# Side-chain substitutions in a minibinder designed against ferredoxin

The target is ferredoxin, with the sequence: MGLKVRVDQDTCTACELCYDRIPEVFKDIGDGIADVVKVDIEDGDERWMNVPEDLADDVQEVADECPSGSIIVEEE

The starting minibinder has the sequence: SLRKRRLRRAIVRKTLLVIDYLENIRATPAARRMAKRLRAFVDMVRNQENTSVRMLEIQNALADKLIRKYMPQ

The predicted pose of the binder on its target:
Amino acid sequence: MGLKVRVDQDTCTACELCYDRIPEVFKDIGDGIADVVKVDIEDGDERWMNVPEDLADDVQEVADECPSGSIIVEEE
Amino acid sequence: SLRKRRLRRAIVRKTLLVIDYLENIRATPAARRMAKRLRAFVDMVRNQENTSVRMLEIQNALADKLIRKYMPQ
């Protein structure tokens, strides 16, 4: 049972926390707006990356600390 | 609590200043897209329930960062 993650770019406030902390998963696509570095699952407009198991806790922590709640983590 | 109320008001006040600047002074399409995101953020801050002091402090730090990023010092 693994995790997948995406960024809601309509609500991302460019706080820079996610890609400063976990550049393996998140990147700045311009003007501080975040996206995942790799798209493993595309569901409509939703661009999901599978979270490496060794980064799962870190990704959840960053999602919990996102000031706008823009990092969405779900089980696959 | 008084601390949570102060933080929430500060977050909203500061973010609204940035929104006004982006919509009325910067006023590019990119600035308007960011202002729309910040309006959603203000709505969230006003409507969130059971938010910890820690999260409010993170949100307040974001508001300060947005002022530094977008507004003349």

All structures and outcomes described here are computed predictions rather than measurements, and real binding may differ.

## 1. Candidate p.Phe41Val

In helix 2 of the starting binder, Phe41 rests against the target's Thr13, Pro67 and Ser68. The predicted consequence of p.Phe41Val is that binding worsens greatly, so the starting design is retained. The valine variant cannot be placed on the target with confidence, which suggests that the broad aromatic ring anchors the interface.

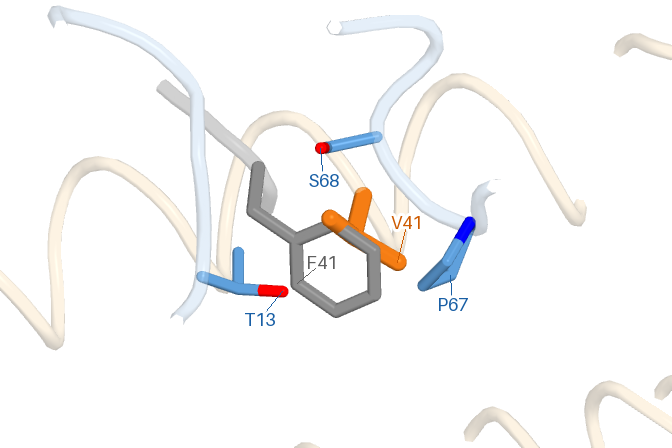
The p.Phe41Val site, with the old side chain in gray, the new one in orange and target residues Thr13, Pro67 and Ser68 in blue. In every panel, a dashed line is a polar contact in that particular model; the text counts only contacts that most of the models share.

## 2. Candidate p.Leu62His

Binder Leu62, in helix 3, lies against the target's Thr13, Cys15 and Pro67. For p.Leu62His, the prediction is that binding improves, and the substitution is carried forward. Histidine preserves these contacts while hydrogen bonding to Thr13, including its backbone, so the gain probably comes from adding polar partners without giving up packing. Elsewhere, binder Met34 now meets Thr13, and binder Lys69 exchanges a hydrogen bond to the backbone of target Asp31 for a salt bridge with target Glu16.

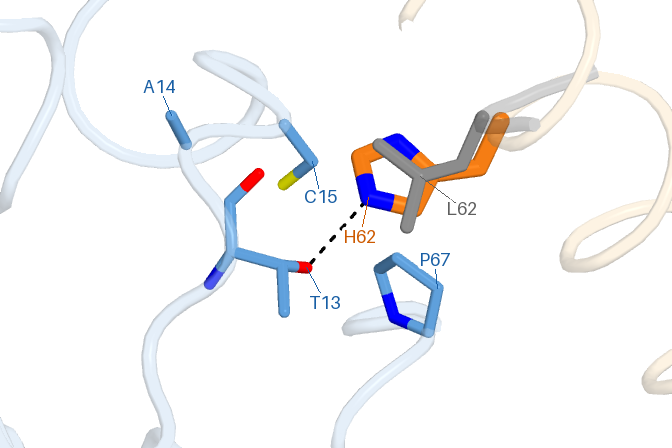
The p.Leu62His site with target Thr13, Ala14, Cys15 and Pro67.

## 3. Candidate p.Ile58Tyr

Ile58, in the binder's helix 3, contacts target Glu65. With p.Ile58Tyr, the binder is expected to bind far less tightly than the best design so far, and isoleucine stays. Tyrosine still reaches Glu65, but binder Met34 and Arg54 lose their packing against target Thr13 and Glu65, respectively, and binder Lys65 loses its salt bridge to target Glu16. The bulky ring may shift how the whole binder sits.

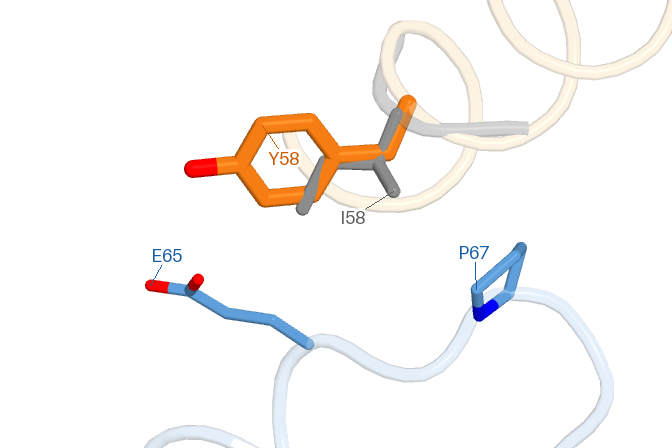
The p.Ile58Tyr site with target Glu65 and Pro67.

## 4. Candidate p.Ile58Val

The same binder isoleucine, beside target Glu65, is here shortened by one carbon. For this binder, p.Ile58Val is predicted to hinder binding and is not adopted. Valine only grazes target Glu65 and Pro67, and the packing of binder Met34 and Arg54 is again lost. Together with the tyrosine result, this suggests a site sensitive to side-chain size and shape.

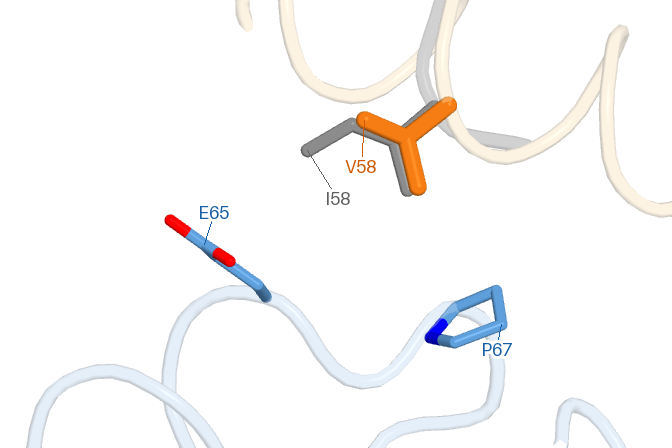
The p.Ile58Val site with target Glu65 and Pro67.

## 5. Candidate p.Arg37Gly

Binder Arg37, in helix 2, hydrogen bonds to the backbone of target Gln9 and lies along target Asp10 and Ile33. Introduced into the best design so far, p.Arg37Gly produces a large loss in predicted binding and is discarded. No reliable bound arrangement emerges. Glycine removes the entire side chain and also tends to destabilize helices, and either effect could contribute.

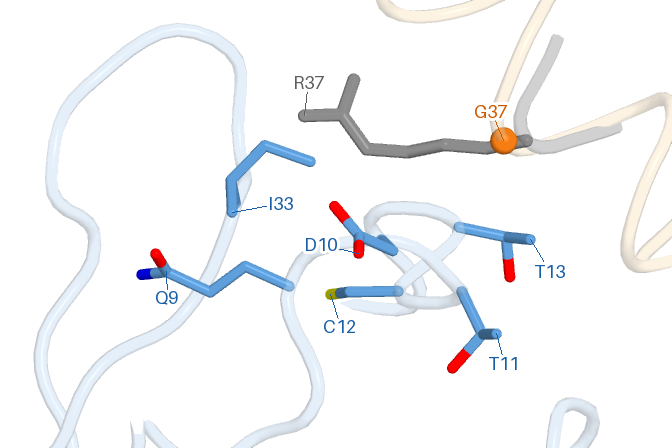
The p.Arg37Gly site with target Gln9, Asp10, Thr11, Cys12, Thr13 and Ile33.

## 6. Candidate p.Lys65Phe

In helix 3, binder Lys65 forms a hydrogen bond to the backbone of target Cys15 and a salt bridge with target Glu16. The computed consequence of p.Lys65Phe is that binding improves, and it joins p.Leu62His in the best design so far. Phenylalanine gives up the polar interactions and instead lies against the same residues. Covering this surface with a ring may be worth more than a charge pair that must compete with water.

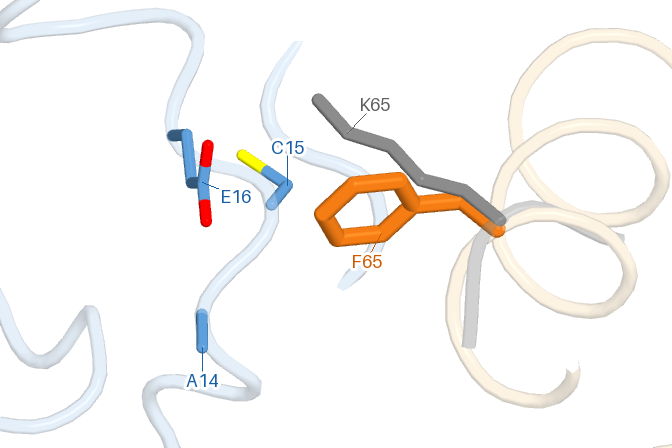
The p.Lys65Phe site with target Ala14, Cys15 and Glu16.

## 7. Candidate p.Leu17Arg

Leu17 belongs to the binder's helix 1 and has no persistent contact with the target. For p.Leu17Arg, the prediction is that binding holds roughly steady, and leucine is kept. Arginine finds no lasting partner either, probably because the position lies away from the interface.

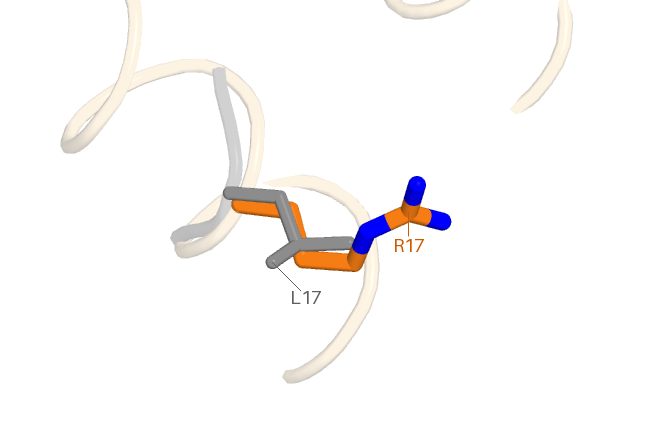
The p.Leu17Arg site, with no target residue near enough to be drawn.

## 8. Candidate p.Lys69Arg

Binder Lys69, in helix 3, forms a salt bridge with target Glu16. With p.Lys69Arg, the binder is expected to bind more tightly, and the substitution is carried forward alongside His62 and Phe65. Arginine maintains the salt bridge and adds a hydrogen bond to the backbone of target Asp31. Its broad guanidinium group appears able to serve both partners at once, whereas lysine engages one or the other.

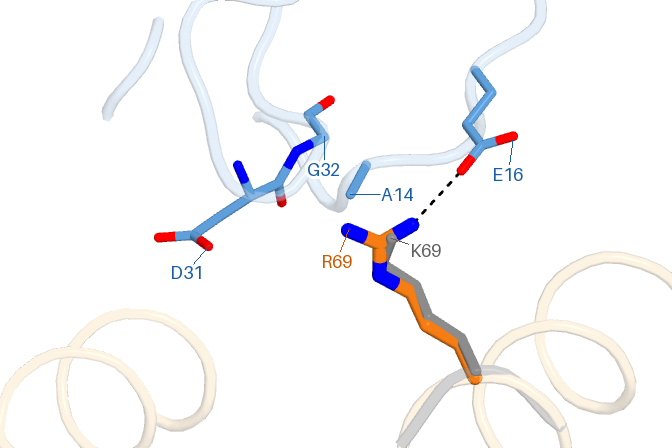
The p.Lys69Arg site with target Ala14, Glu16, Asp31 and Gly32.

## 9. Candidate p.Leu66Tyr

Leu66, in the binder's helix 3, makes only glancing contact with target Thr13. For this binder, p.Leu66Tyr is predicted to hinder binding severely and is rejected. The variant has no dependable position on the target, so its contacts cannot explain the result. One possibility is that there is too little room for a tyrosine ring.

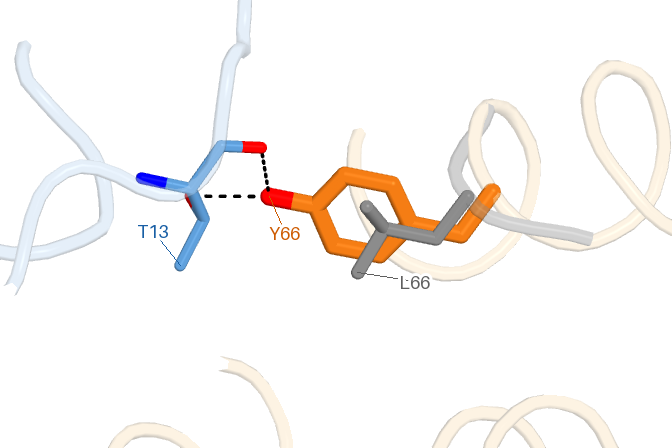
The p.Leu66Tyr site with target Thr13.

## 10. Candidate p.Met34Glu

Binder Met34, in helix 2, sits against target Thr13. Introduced into the best design so far, p.Met34Glu produces a large loss in modelled binding, and methionine stays. Glutamate makes no stable target contact, and binder His62 loses its hydrogen bond to the Thr13 backbone. A negative charge is probably a poor replacement for a flexible nonpolar chain so close to an acidic target.

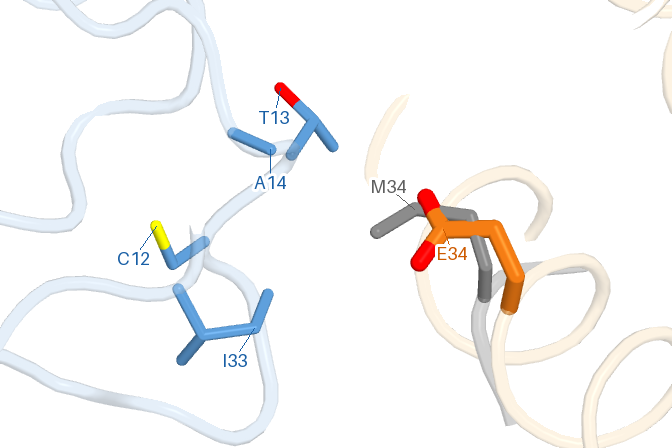
The p.Met34Glu site with target Cys12, Thr13, Ala14 and Ile33.

## 11. Candidate p.Arg54Lys

In helix 3, binder Arg54 both lies against target Glu65 and forms a salt bridge with it. The predicted consequence of p.Arg54Lys is that binding holds at about the same level, so the best design so far is unchanged. Lysine merely brushes Glu65, without the salt bridge, which suggests that this charge pair contributes little overall.

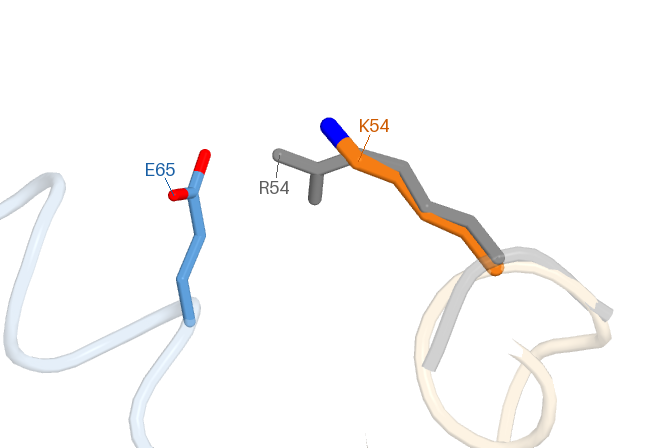
The p.Arg54Lys site with target Glu65.

## 12. Candidate p.Phe41Ala

The side chain of binder Phe41, which spans target Thr13, Pro67 and Ser68, is here reduced to a methyl group. For p.Phe41Ala, the prediction is that binding deteriorates sharply, and the candidate is set aside. Alanine retains only a faint contact with Thr13. Like valine, it presumably cannot cover the surface that the ring occupies across these target loops.

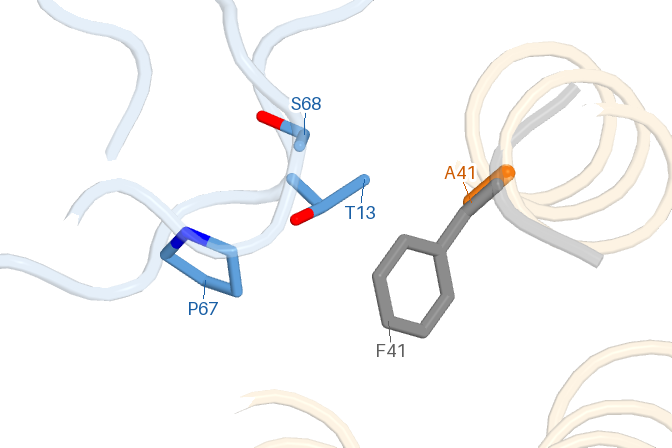
The p.Phe41Ala site with target Thr13, Pro67 and Ser68.

## 13. Candidate p.Gln59Val

Binder Gln59, in helix 3, rests on target Pro67 and hydrogen bonds to its backbone. With p.Gln59Val, the binder is expected to bind much less tightly, so glutamine is retained. Valine still touches Pro67 but cannot supply the hydrogen bond, and binder Arg54 and Ile58 no longer pack against target Glu65. The bond may hold this stretch of helix in register with the target.

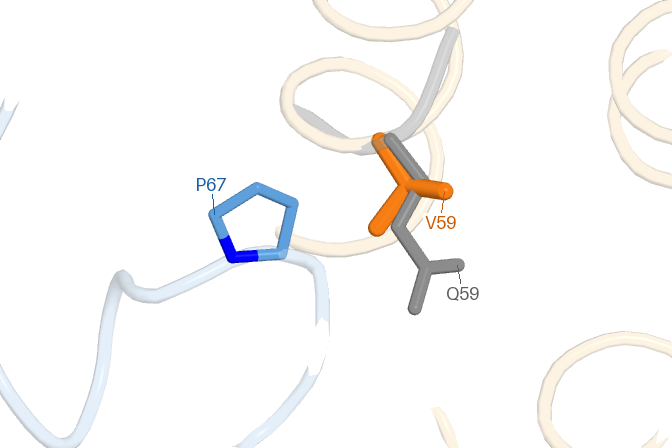
The p.Gln59Val site with target Pro67.

## 14. Candidate p.Ile58Asn

In the best design so far, binder Ile58 contacts both Glu65 and Pro67 of the target. For this binder, p.Ile58Asn is computed to hinder binding and is not kept. Asparagine hydrogen bonds to the Glu65 backbone, but the packing at this position disappears, as does that of binder Arg54. The new bond apparently does not compensate for a well-fitted nonpolar side chain.

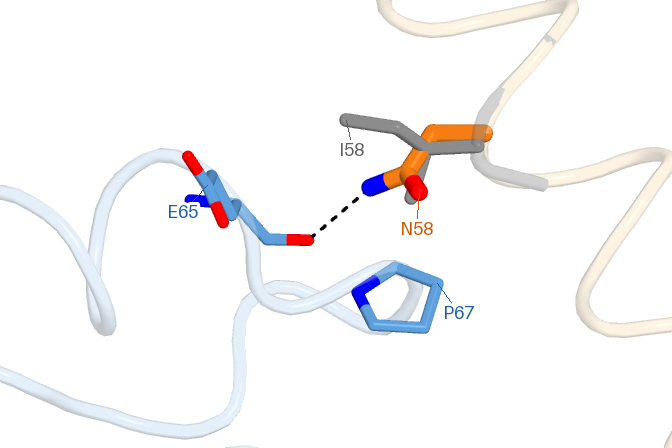
The p.Ile58Asn site with target Glu65 and Pro67.

## 15. Candidate p.Ile58Ala

Alanine here replaces the branched side chain with which binder Ile58 meets target Glu65 and Pro67. Introduced into the best design so far, p.Ile58Ala produces a loss in predicted binding and is dropped. Alanine has no sustained target contact, and binder Arg54 loses both its packing and its salt bridge with Glu65. Isoleucine thus seems to fit better than the larger, smaller and more polar residues examined.

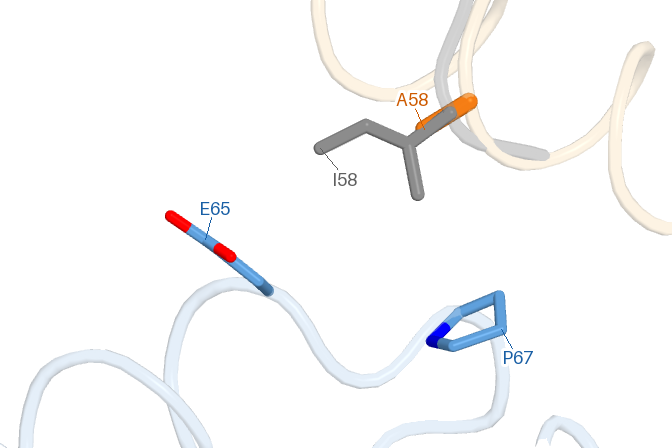
The p.Ile58Ala site with target Glu65 and Pro67.

## 16. Candidate p.Tyr70Val

Tyr70, late in the binder's helix 3, lightly touches target Ala14 and Asp31. The modelled consequence of p.Tyr70Val is that binding worsens, and tyrosine remains. Valine does not consistently reach the target. The loss of such marginal contacts explains the result poorly, although the low helix propensity of valine might play a part.

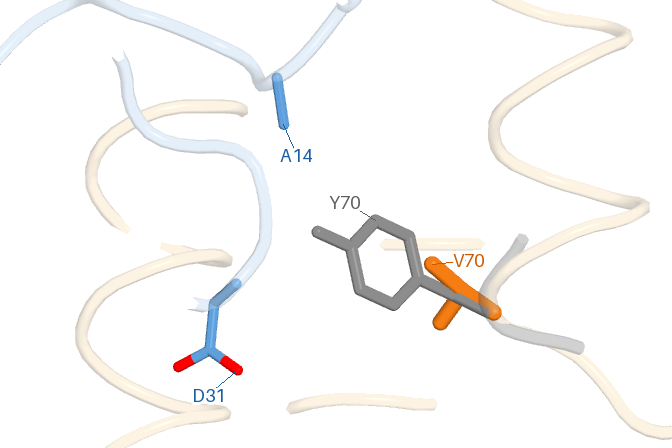
The p.Tyr70Val site with target Ala14 and Asp31.

## 17. Candidate p.Met55Pro

Binder Met55, in helix 3, leans on target Glu65. For p.Met55Pro, the prediction is that binding deteriorates, and the substitution is not adopted. Proline keeps no regular target contact, binder Arg54 loses its packing against Glu65, and binder His62 loses its hydrogen bond to the backbone of target Thr13. Lacking a backbone amide hydrogen, proline may distort the helix that carries these residues.

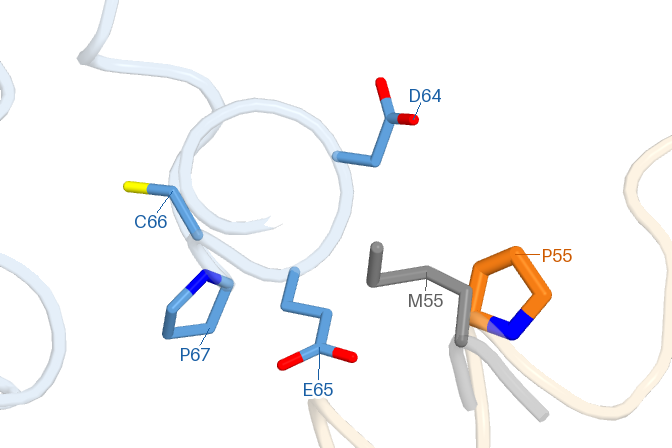
The p.Met55Pro site with target Asp64, Glu65, Cys66 and Pro67.

## 18. Candidate p.Leu38Thr

In helix 2, binder Leu38 presses against target Thr13. With p.Leu38Thr, the binder is expected to bind less tightly, so leucine is kept. Threonine scarcely reaches Thr13, and binder Met34 also loses its contact there. The shorter, more polar side chain probably loosens the nonpolar cluster around this target residue.

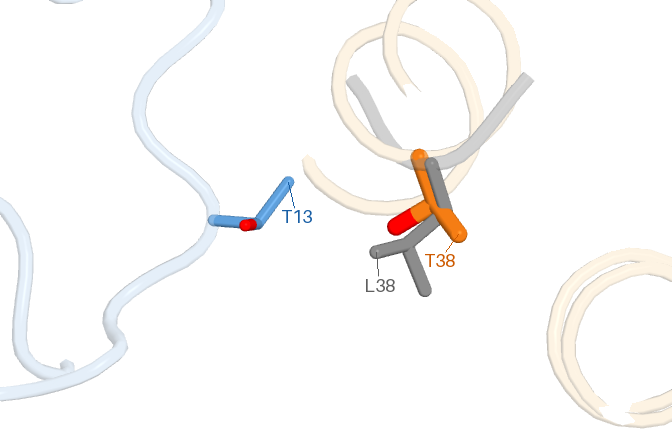
The p.Leu38Thr site with target Thr13.

## 19. Candidate p.Phe41Gln

A flexible polar side chain here replaces binder Phe41 at its contact with target Thr13, Pro67 and Ser68. For this binder, p.Phe41Gln is predicted to hinder binding greatly and is rejected. Glutamine hydrogen bonds to the Pro67 backbone and touches Ser68, but the packing against Thr13 and Pro67 is gone. As with valine and alanine, the likely deficit is the broad nonpolar face of the ring.

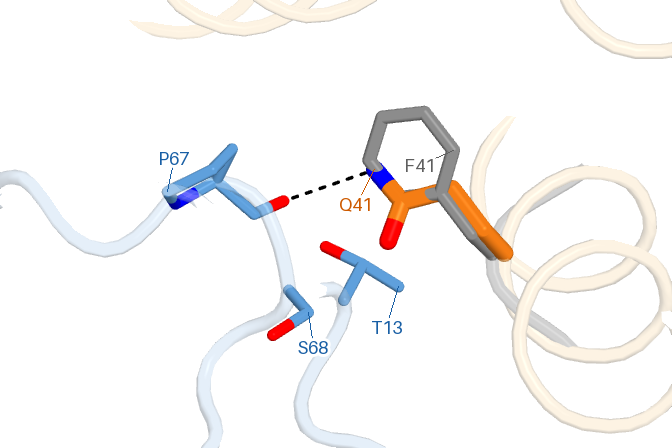
The p.Phe41Gln site with target Thr13, Pro67 and Ser68.

## The resulting design and the preferences of the target

The best design overall carries p.Leu62His + p.Lys65Phe + p.Lys69Arg. It is predicted to bind far better than the starting design, and its interface is modelled with confidence.

Its sequence is: SLRKRRLRRAIVRKTLLVIDYLENIRATPAARRMAKRLRAFVDMVRNQENTSVRMLEIQNAHADFLIRRYMPQ

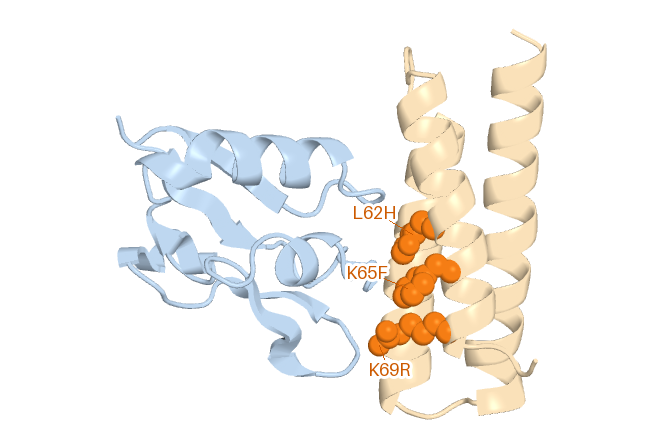
The whole final complex, with the target in pale blue, the binder in pale orange and the side chains that differ from the start as orange spheres.

The predictions favor a binder whose helices 2 and 3 cover the target loops bearing Thr13 and Pro67 with closely fitted nonpolar side chains. These include phenylalanine at binder position 41, methionine at 34 and leucine at 38, with isoleucine at 58 and methionine at 55 extending the surface to target Glu65. At binder position 65, an aromatic ring over target Cys15 and Glu16 is preferred to lysine, despite the acidic neighbor.

The favored polar residues combine a hydrogen bond to the target backbone with packing or a salt bridge. Binder Arg37, Gln59, His62 and Arg69 do so at target Gln9, Pro67, Thr13 and Asp31, respectively, with Arg69 also pairing with target Glu16. There is more latitude at binder position 54, which tolerates lysine, and at position 17, which tolerates arginine.

Within the binder, the predictions argue against shortening the side chains at 37, 38, 41, 58, 59 or 70, placing tyrosine at 58 or 66, adding a negative charge at 34, or putting proline at 55. They also disfavor trading the nonpolar fit at 41 or 58 for a hydrogen bond: in these candidates, a new bond accompanies better predicted binding only where the position keeps its existing contacts.